Engineer: A tyrosine on a strand, right beside a loop asparagine, marks this site on a LytTr DNA-binding domain-containing protein from Spirosomataceae.

The target sequence is: MKKCINADPHDIVMLKAEANYTVYYFKNGEKYISGFTLKIHEEKEELKSFIRVNRSHLLNPEHIKKLKTKDKVTRILMSNGVETHVSRRRNPFKAAL

The starting minibinder, 65 residues long, is: SNAIDKVEKIMAALPPEQQELFSEAMADVFKKYGVEGFPSSEPERDAKIFADVLKEFIKRLKEAS

In silico complex, binder last:
């Protein structure tokens, strides 16, 4: 059960958790649904550069279009138009200051 | 694919408890067919796999009532 998708990580915009399965969003607008949880995918070597920003979103930083922090809330716009936020518990950008 | 669209449409219509039940049914049917997700390695089979997911989901709904 280790192999799920043969894809170039550069082509992946983000992964999103839905209940107990994961949706991959590709830059060409295609999707893939995996029966494995986001936690399993997050641990893959190929996705080590991806940033977990909340319970449901794992983002490819290459595809971040805009990032704004206001009043300690970080909001992110992805290249595919998806908007999300960094949870207070999972703010990976706080340490970069 | 048509299977991904159908999964998404169903999940949007379900309350959270039934979303969990659907996801569990899907995971078990995927395991039965030896597939990891949609689209599968043989996309022509995806409609059949999805039908079995629905059948398993409905079975579990009846058992939970």
């Amino acid at each position: 059960m280790k192999k799920c998708i043969n894809a170039d990580p550069h082509d992946i915009v983000m992964l999103k958790a839905e209940a107990n399965y994961t949706v991959y969003y590709f830059k060409n607008g295609e999707k893939y649904i995996s029966g494995f949880t986001l936690k399993i995918h997050e641990e893959k070597e190929e996705l080590k550069s991806f940033i977990r920003v909340n319970r449901s979103h794992l983002l490819n930083p290459e595809h971040i279009k805009k990032l704004k922090t206001k009043d300690k809330v970080t909001r992110i716009l992805m290249s595919n138009g998806v908007e999300t936020h960094v949870s207070r518990r999972r703010n990976p950008f706080k340490a970069a200051l | 694919s048509n299977a991904i669209d159908k999964v998404e449409k169903i999940m949007a219509a379900l309350p959270p408890e039934q979303q969990e039940l659907f996801s569990e049914a899907m995971a078990d049917v995927f395991k039965k067919y030896g597939v990891e997700g949609f689209p599968s390695s043989e996309p022509e089979r995806d409609a059949k796999i999805f039908a079995d997911v629905l059948k398993e989901f409905i079975k579990r709904l009846k058992e939970a009532s």

How do they meet?

Analyst: Every structure and outcome here is computed rather than measured. The binder's first two helices surround the target's Tyr21, with helix 1 also covering Lys31 and Ile33, and helix 2 reaching Asn20 and Gly35. A binder loop pairs its backbone with the target's Ile33 and Gly35. Each round is compared with the template, the best design so far.

Engineer: Were the binder to carry V7M/E36Y, how would it fare?

Analyst: Worse than the start, by prediction. The binder's Val7 rests against the target's Tyr21 and Ile33, while its loop residue Glu36 hydrogen-bonds to the target backbone at Cys4 and Gly35. The variant has no reliable pose. Added bulk may be the trouble, but neither substitution can be singled out.

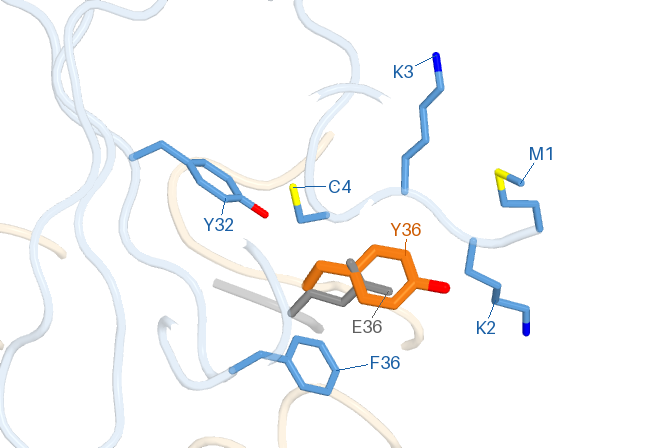
E36Y near the target's Lys3, Cys4 and Phe36, with the old side chain gray, the new one orange and target residues blue. Here and below, any dashes link polar atoms that lie close in one sampled model; only those that persist from model to model count as bonds in the text.

Engineer: Is binding lower or higher after Q19K?

Analyst: Predicted binding is higher, and this becomes the template. Glutamine and lysine at this helix 2 position both only graze the target's Ala19. The binder's Ser23 gains packing against the target's Tyr21, so the benefit may be indirect.

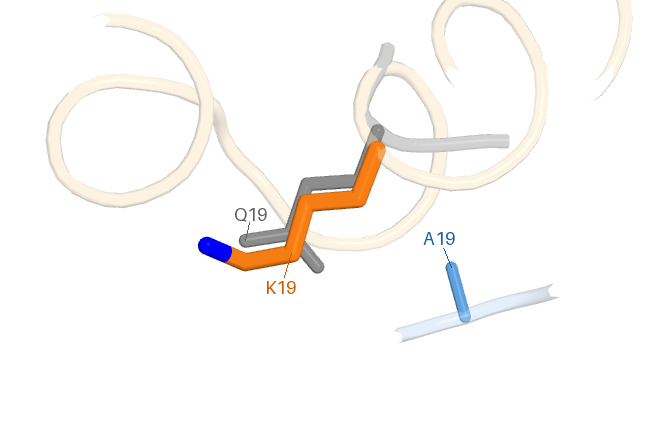
Q19K beside the target's Ala19.

Engineer: Will S23Y let the binder engage the target more strongly?

Analyst: No, far less strongly in the model. The binder's Ser23 hydrogen-bonds to the backbone of the target's Asn20 and nestles against Tyr21. With tyrosine the binder cannot be placed confidently, which suggests there is no room for a ring.

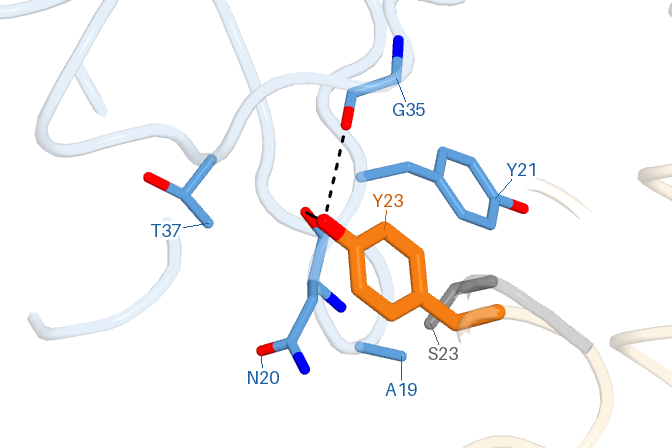
S23Y with the target's Asn20, Tyr21 and Gly35.

Engineer: What does K19M/E36T do to affinity?

Analyst: It greatly reduces predicted affinity. Met19 brushes the target's Ala19 just as lysine does. Thr36 keeps the loop's contacts with the target's Gly35 and Phe36, and even adds a hydrogen bond to Tyr32. These contacts don't explain the loss.

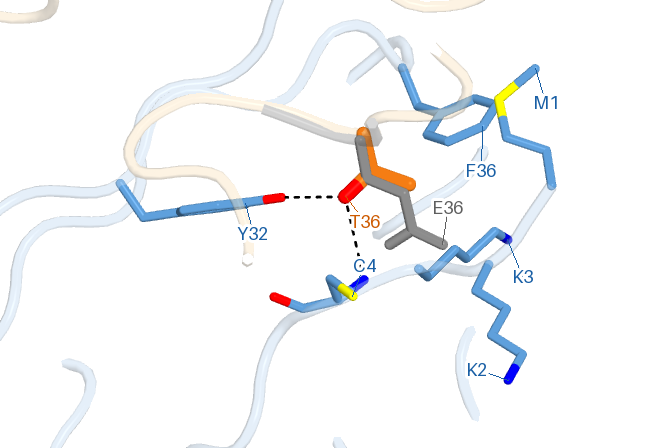
E36T with the target's Tyr32 and Phe36.

Engineer: Does V7Q hurt binding?

Analyst: Yes, it is predicted to hurt badly. Val7 in helix 1 lies against the target's Ile33, and with glutamine no dependable pose emerges. A polar amide probably suits that hydrophobic contact poorly.

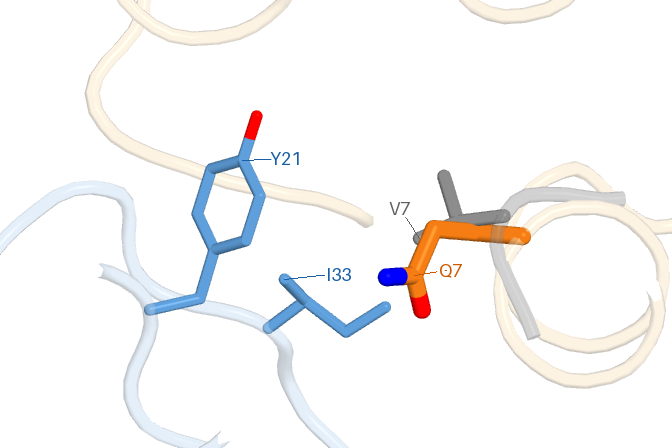
V7Q near the target's Tyr21 and Ile33.

Engineer: How would a binder with P39D compare with the template?

Analyst: It is expected to fare far worse. Pro39 in the binder's loop leans on the target's Tyr32, and aspartate leaves the pose uncertain. Proline both restrains a backbone and offers a nonpolar ring to an aromatic neighbor, so either loss could matter.

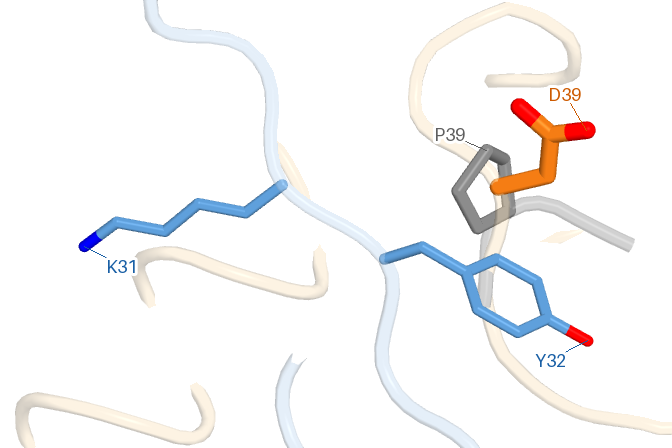
P39D beside the target's Lys31 and Tyr32.

Engineer: After I4S, is binding lower or higher?

Analyst: Much lower, as modelled. Ile4 in helix 1 covers the target's Lys31 and Ile33, whereas the serine variant finds no convincing placement. Serine is probably too short and polar to cover that stretch of strand.

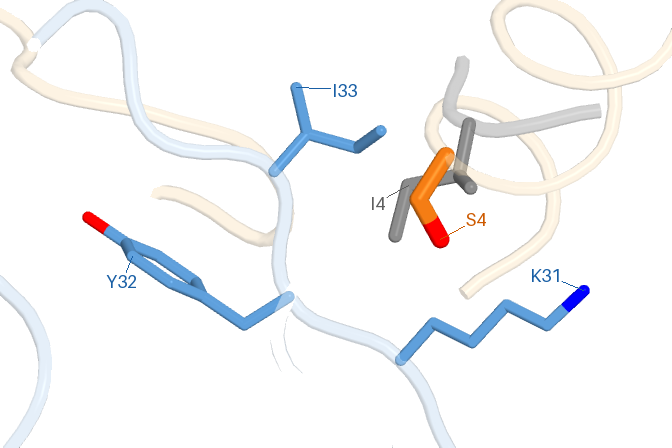
I4S with the target's Lys31, Tyr32 and Ile33.

Engineer: Will E20Q give a stronger hold?

Analyst: No, the predicted hold is about the same, so the template keeps Glu20. That helix 2 residue only skims the target's Ala19 and Asn20. Glutamine makes a hydrogen bond to Asn20, but this may merely replace one with water.

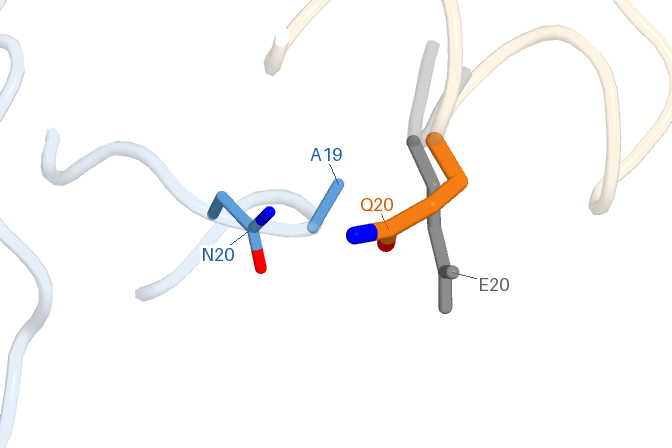
E20Q near the target's Ala19 and Asn20.

Engineer: What is the effect of S23A on affinity?

Analyst: Computed affinity falls. Alanine still touches the target's Tyr21 but loses both the packing and the backbone hydrogen bond at Asn20. Smallness alone seems insufficient at binder position 23, where the serine hydroxyl appears to contribute.

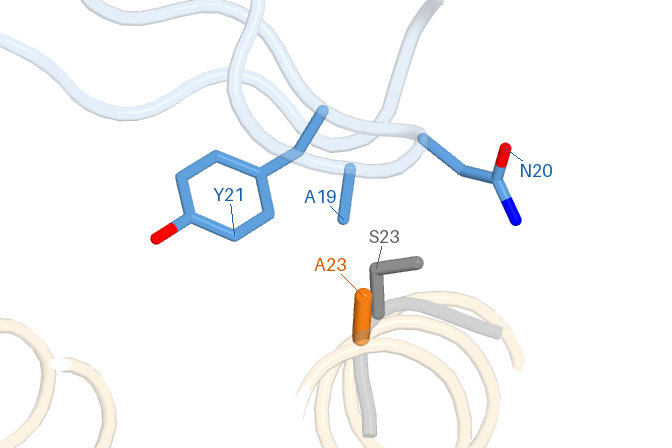
S23A with the target's Ala19, Asn20 and Tyr21.

Engineer: Does A27K hurt binding?

Analyst: No, it is predicted to help, and Lys27 joins the template. Ala27 in helix 2 scarcely reaches the target's Gly35, while lysine lies against both Gly35 and Asn20. Its long chain plausibly spans a gap that a methyl group leaves open.

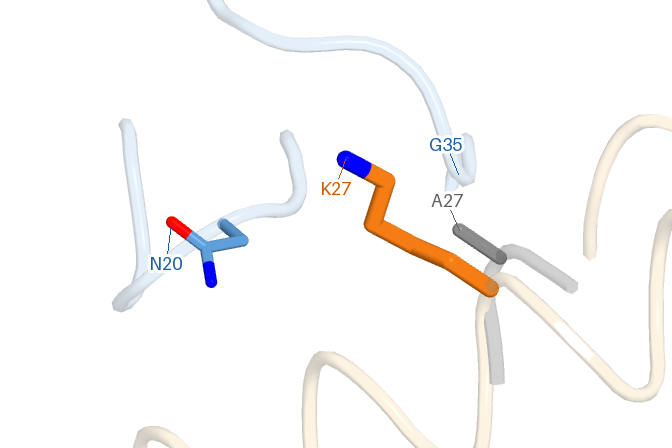
A27K beside the target's Asn20 and Gly35.

Engineer: Were the binder to carry K27R/F38S, how would it do?

Analyst: Far worse than the template, the prediction says. Lys27 contacts the target's Asn20 and Gly35, and Phe38 in the binder's loop pairs backbones with the target's Ile33. The variant has no trustworthy pose. Serine can make the same backbone bond, so the ring might support the loop's shape, but the arginine could equally be responsible.

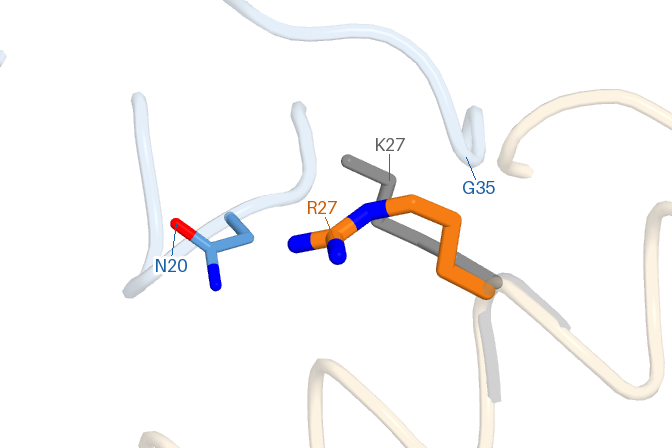
K27R near the target's Asn20 and Gly35, with the variant laid onto the earlier design's pose.

Engineer: Is binding lower or higher with E36R/F38M?

Analyst: Predicted binding is far lower. Both loop positions keep their backbone bonds, to the target's Gly35 and Ile33 respectively. In helix 2, however, Ser23 and Lys27 lose their packing against the target's Asn20, and Lys27 also leaves Gly35. The loop substitutions may shift how the helix sits.

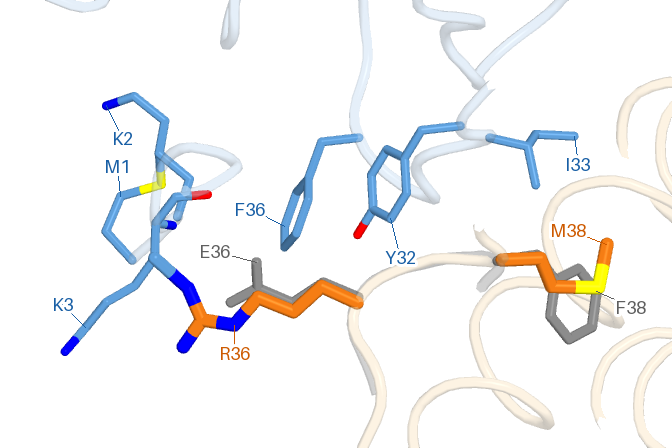
E36R/F38M with the target's Tyr32, Ile33 and Phe36.

Engineer: Will E24N/E36N let the binder engage more strongly?

Analyst: Yes, more strongly in the model, and both are carried forward. Glu24 in helix 2 hardly meets the target's Asn20, whereas Asn24 hydrogen-bonds to it. The binder's Lys27 gains a bond to that residue's backbone, while its Glu20 gives up a bond to Asn20. Asn36 keeps the loop's contacts and adds a hydrogen bond to the backbone of the target's Lys2. Short amides may fit these polar partners better, though the credit can't be divided.

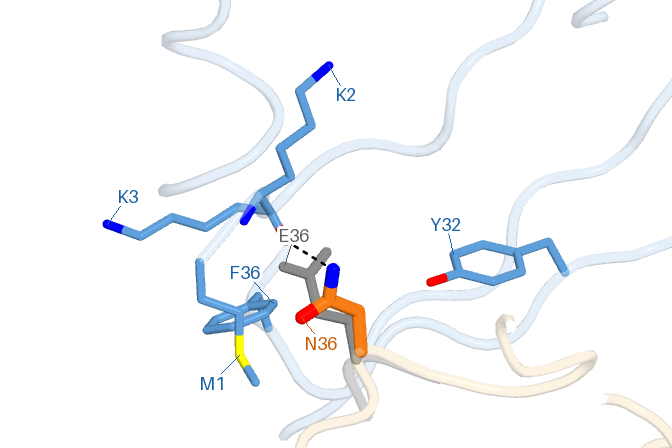
E36N with the target's Lys2, Tyr32 and Phe36.

Engineer: What does S40E do to affinity?

Analyst: It sharply reduces expected affinity. Ser40 in the binder's loop has no lasting target contact, and glutamate only brushes the target's Tyr32. The contacts don't account for so large a drop.

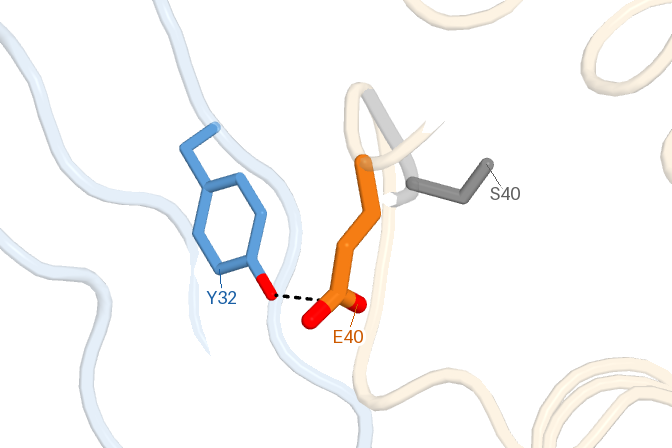
S40E near the target's Tyr32.

Engineer: Does K6R/I58R hurt binding?

Analyst: No, predicted binding improves, and both arginines enter the template. Position 6 is in binder helix 1 and position 58 in helix 3. Neither contacts the target steadily before or after, so the interface offers no explanation.

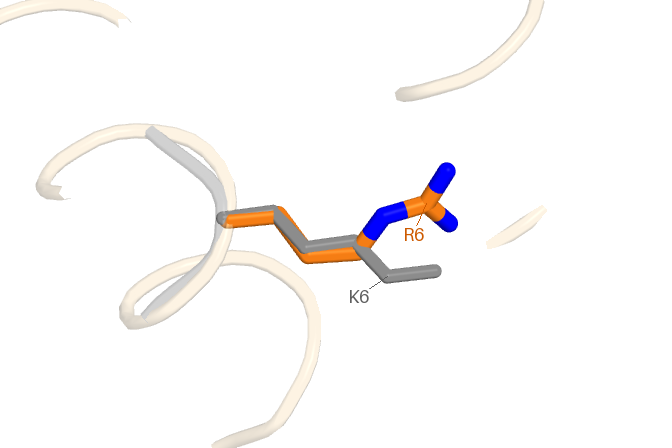
K6R, with no target residue close enough to be drawn.

Engineer: How would K27A/N36E fare against the template?

Analyst: Worse, by prediction. Both substitutions restore starting residues. Ala27 loses lysine's hydrogen bond and packing at the target's Asn20 and only grazes Gly35, while Glu36 makes the same contacts as Asn36 does in this template. That points toward Lys27, in keeping with the earlier gain from A27K alone.

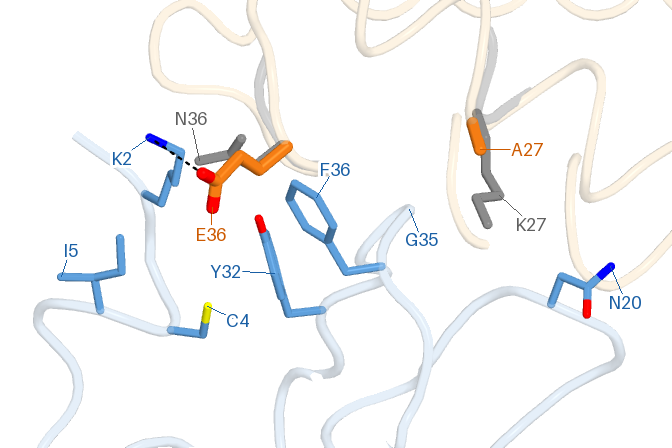
K27A/N36E with the target's Asn20, Gly35 and Phe36.

Engineer: Is binding lower or higher after M11R/K19S?

Analyst: Much lower, as computed. Met11 in helix 1 rests on the target's Tyr21. Arginine keeps that contact, hydrogen-bonds to the tyrosine and forms a salt bridge with the target's Glu18. But Ser19 loses the light touch on the target's Ala19, and Ser23 loses its bond and packing at Asn20. The new polar contacts may come at the cost of seating helix 2, though either substitution could be the cause.

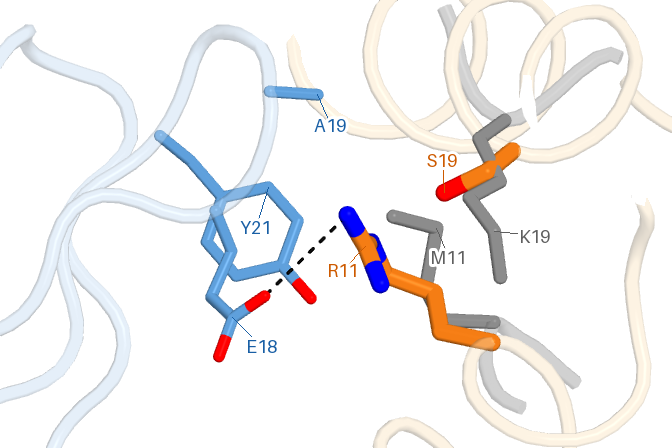
M11R/K19S with the target's Glu18, Ala19 and Tyr21.

Engineer: Will E8K strengthen the interaction?

Analyst: No, it is predicted to weaken it greatly. Glu8 in helix 1 forms a salt bridge with the target's Lys31. Lysine still packs there but puts like charges together, a likely penalty. The binder's Lys27 also loses its hold on the target's Asn20, although Glu20 regains a hydrogen bond there.

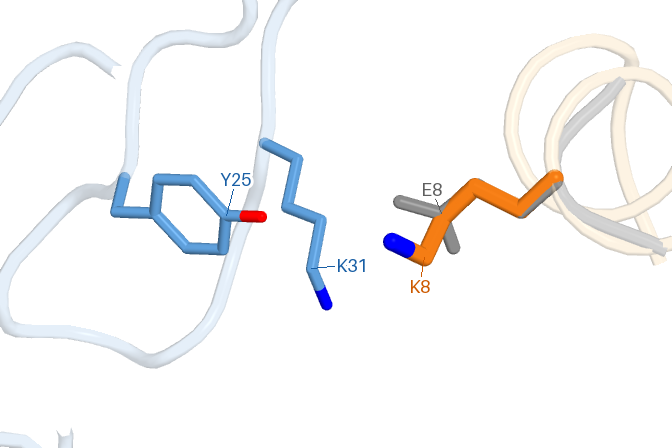
E8K near the target's Tyr25 and Lys31.

Engineer: What does M11W/S23N do to affinity?

Analyst: Modelled affinity drops steeply. The binder's Met11 and Ser23 both lie against the target's Tyr21, with the serine also bonded to the Asn20 backbone. With both enlarged, no reliable pose appears. Crowding around the tyrosine is plausible, but can't be pinned on either substitution.

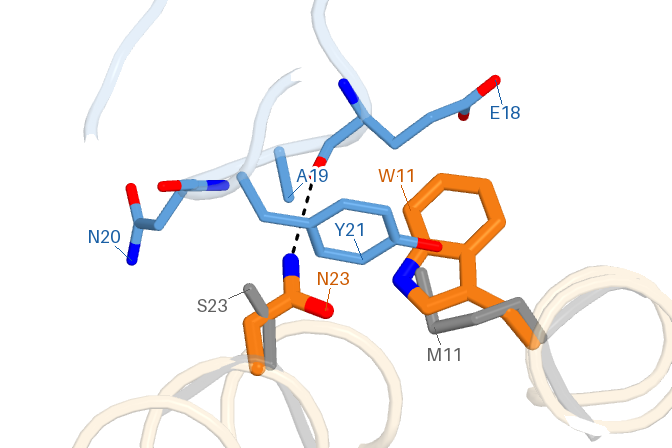
M11W/S23N with the target's Glu18, Asn20 and Tyr21.

Engineer: Which design is best overall?

Analyst: The one carrying K6R/Q19K/E24N/A27K/E36N/I58R. It is predicted to bind far better than the start, and its interface is modelled with confidence.

Its sequence is: SNAIDRVEKIMAALPPEQKELFSNAMKDVFKKYGVNGFPSSEPERDAKIFADVLKEFRKRLKEAS

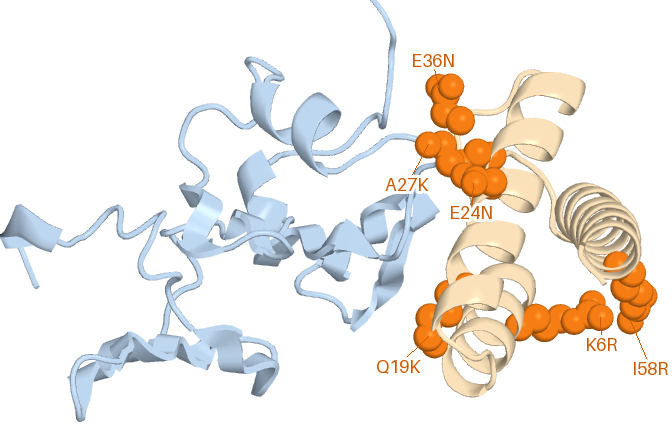
The whole final complex, with the target pale blue, the binder pale orange and side chains that differ from the start as orange spheres.

Engineer: So what does this target want from a binder?

Analyst: On helix 1, the predictions favor hydrophobic Ile4 and Val7 over the target's Ile33, and acidic Glu8 opposite its Lys31. The binder's Met11 and Met26 pack against the target's Tyr21, and its Phe30 against Ile33 and Gly35, though no round isolates their contributions.

On helix 2, they favor hydrogen bonds around the target's Asn20, from a small hydroxyl at Ser23, a long lysine at position 27 and, less certainly, an amide at Asn24. Lys19 is favored too, despite little direct contact.

In the loop, they favor backbone pairing from Asn36 and Phe38 to the target's Gly35 and Ile33, with Pro39 against its Tyr32.

They disfavor polar replacements at binder positions 4 and 7, positive charge at 8, bulk or loss of the hydroxyl at 23, and acidic residues at 39 and 40. An extra hydrogen bond or salt bridge does not by itself promise better predicted binding, especially when helix 2 loses its contacts with the target's Asn20.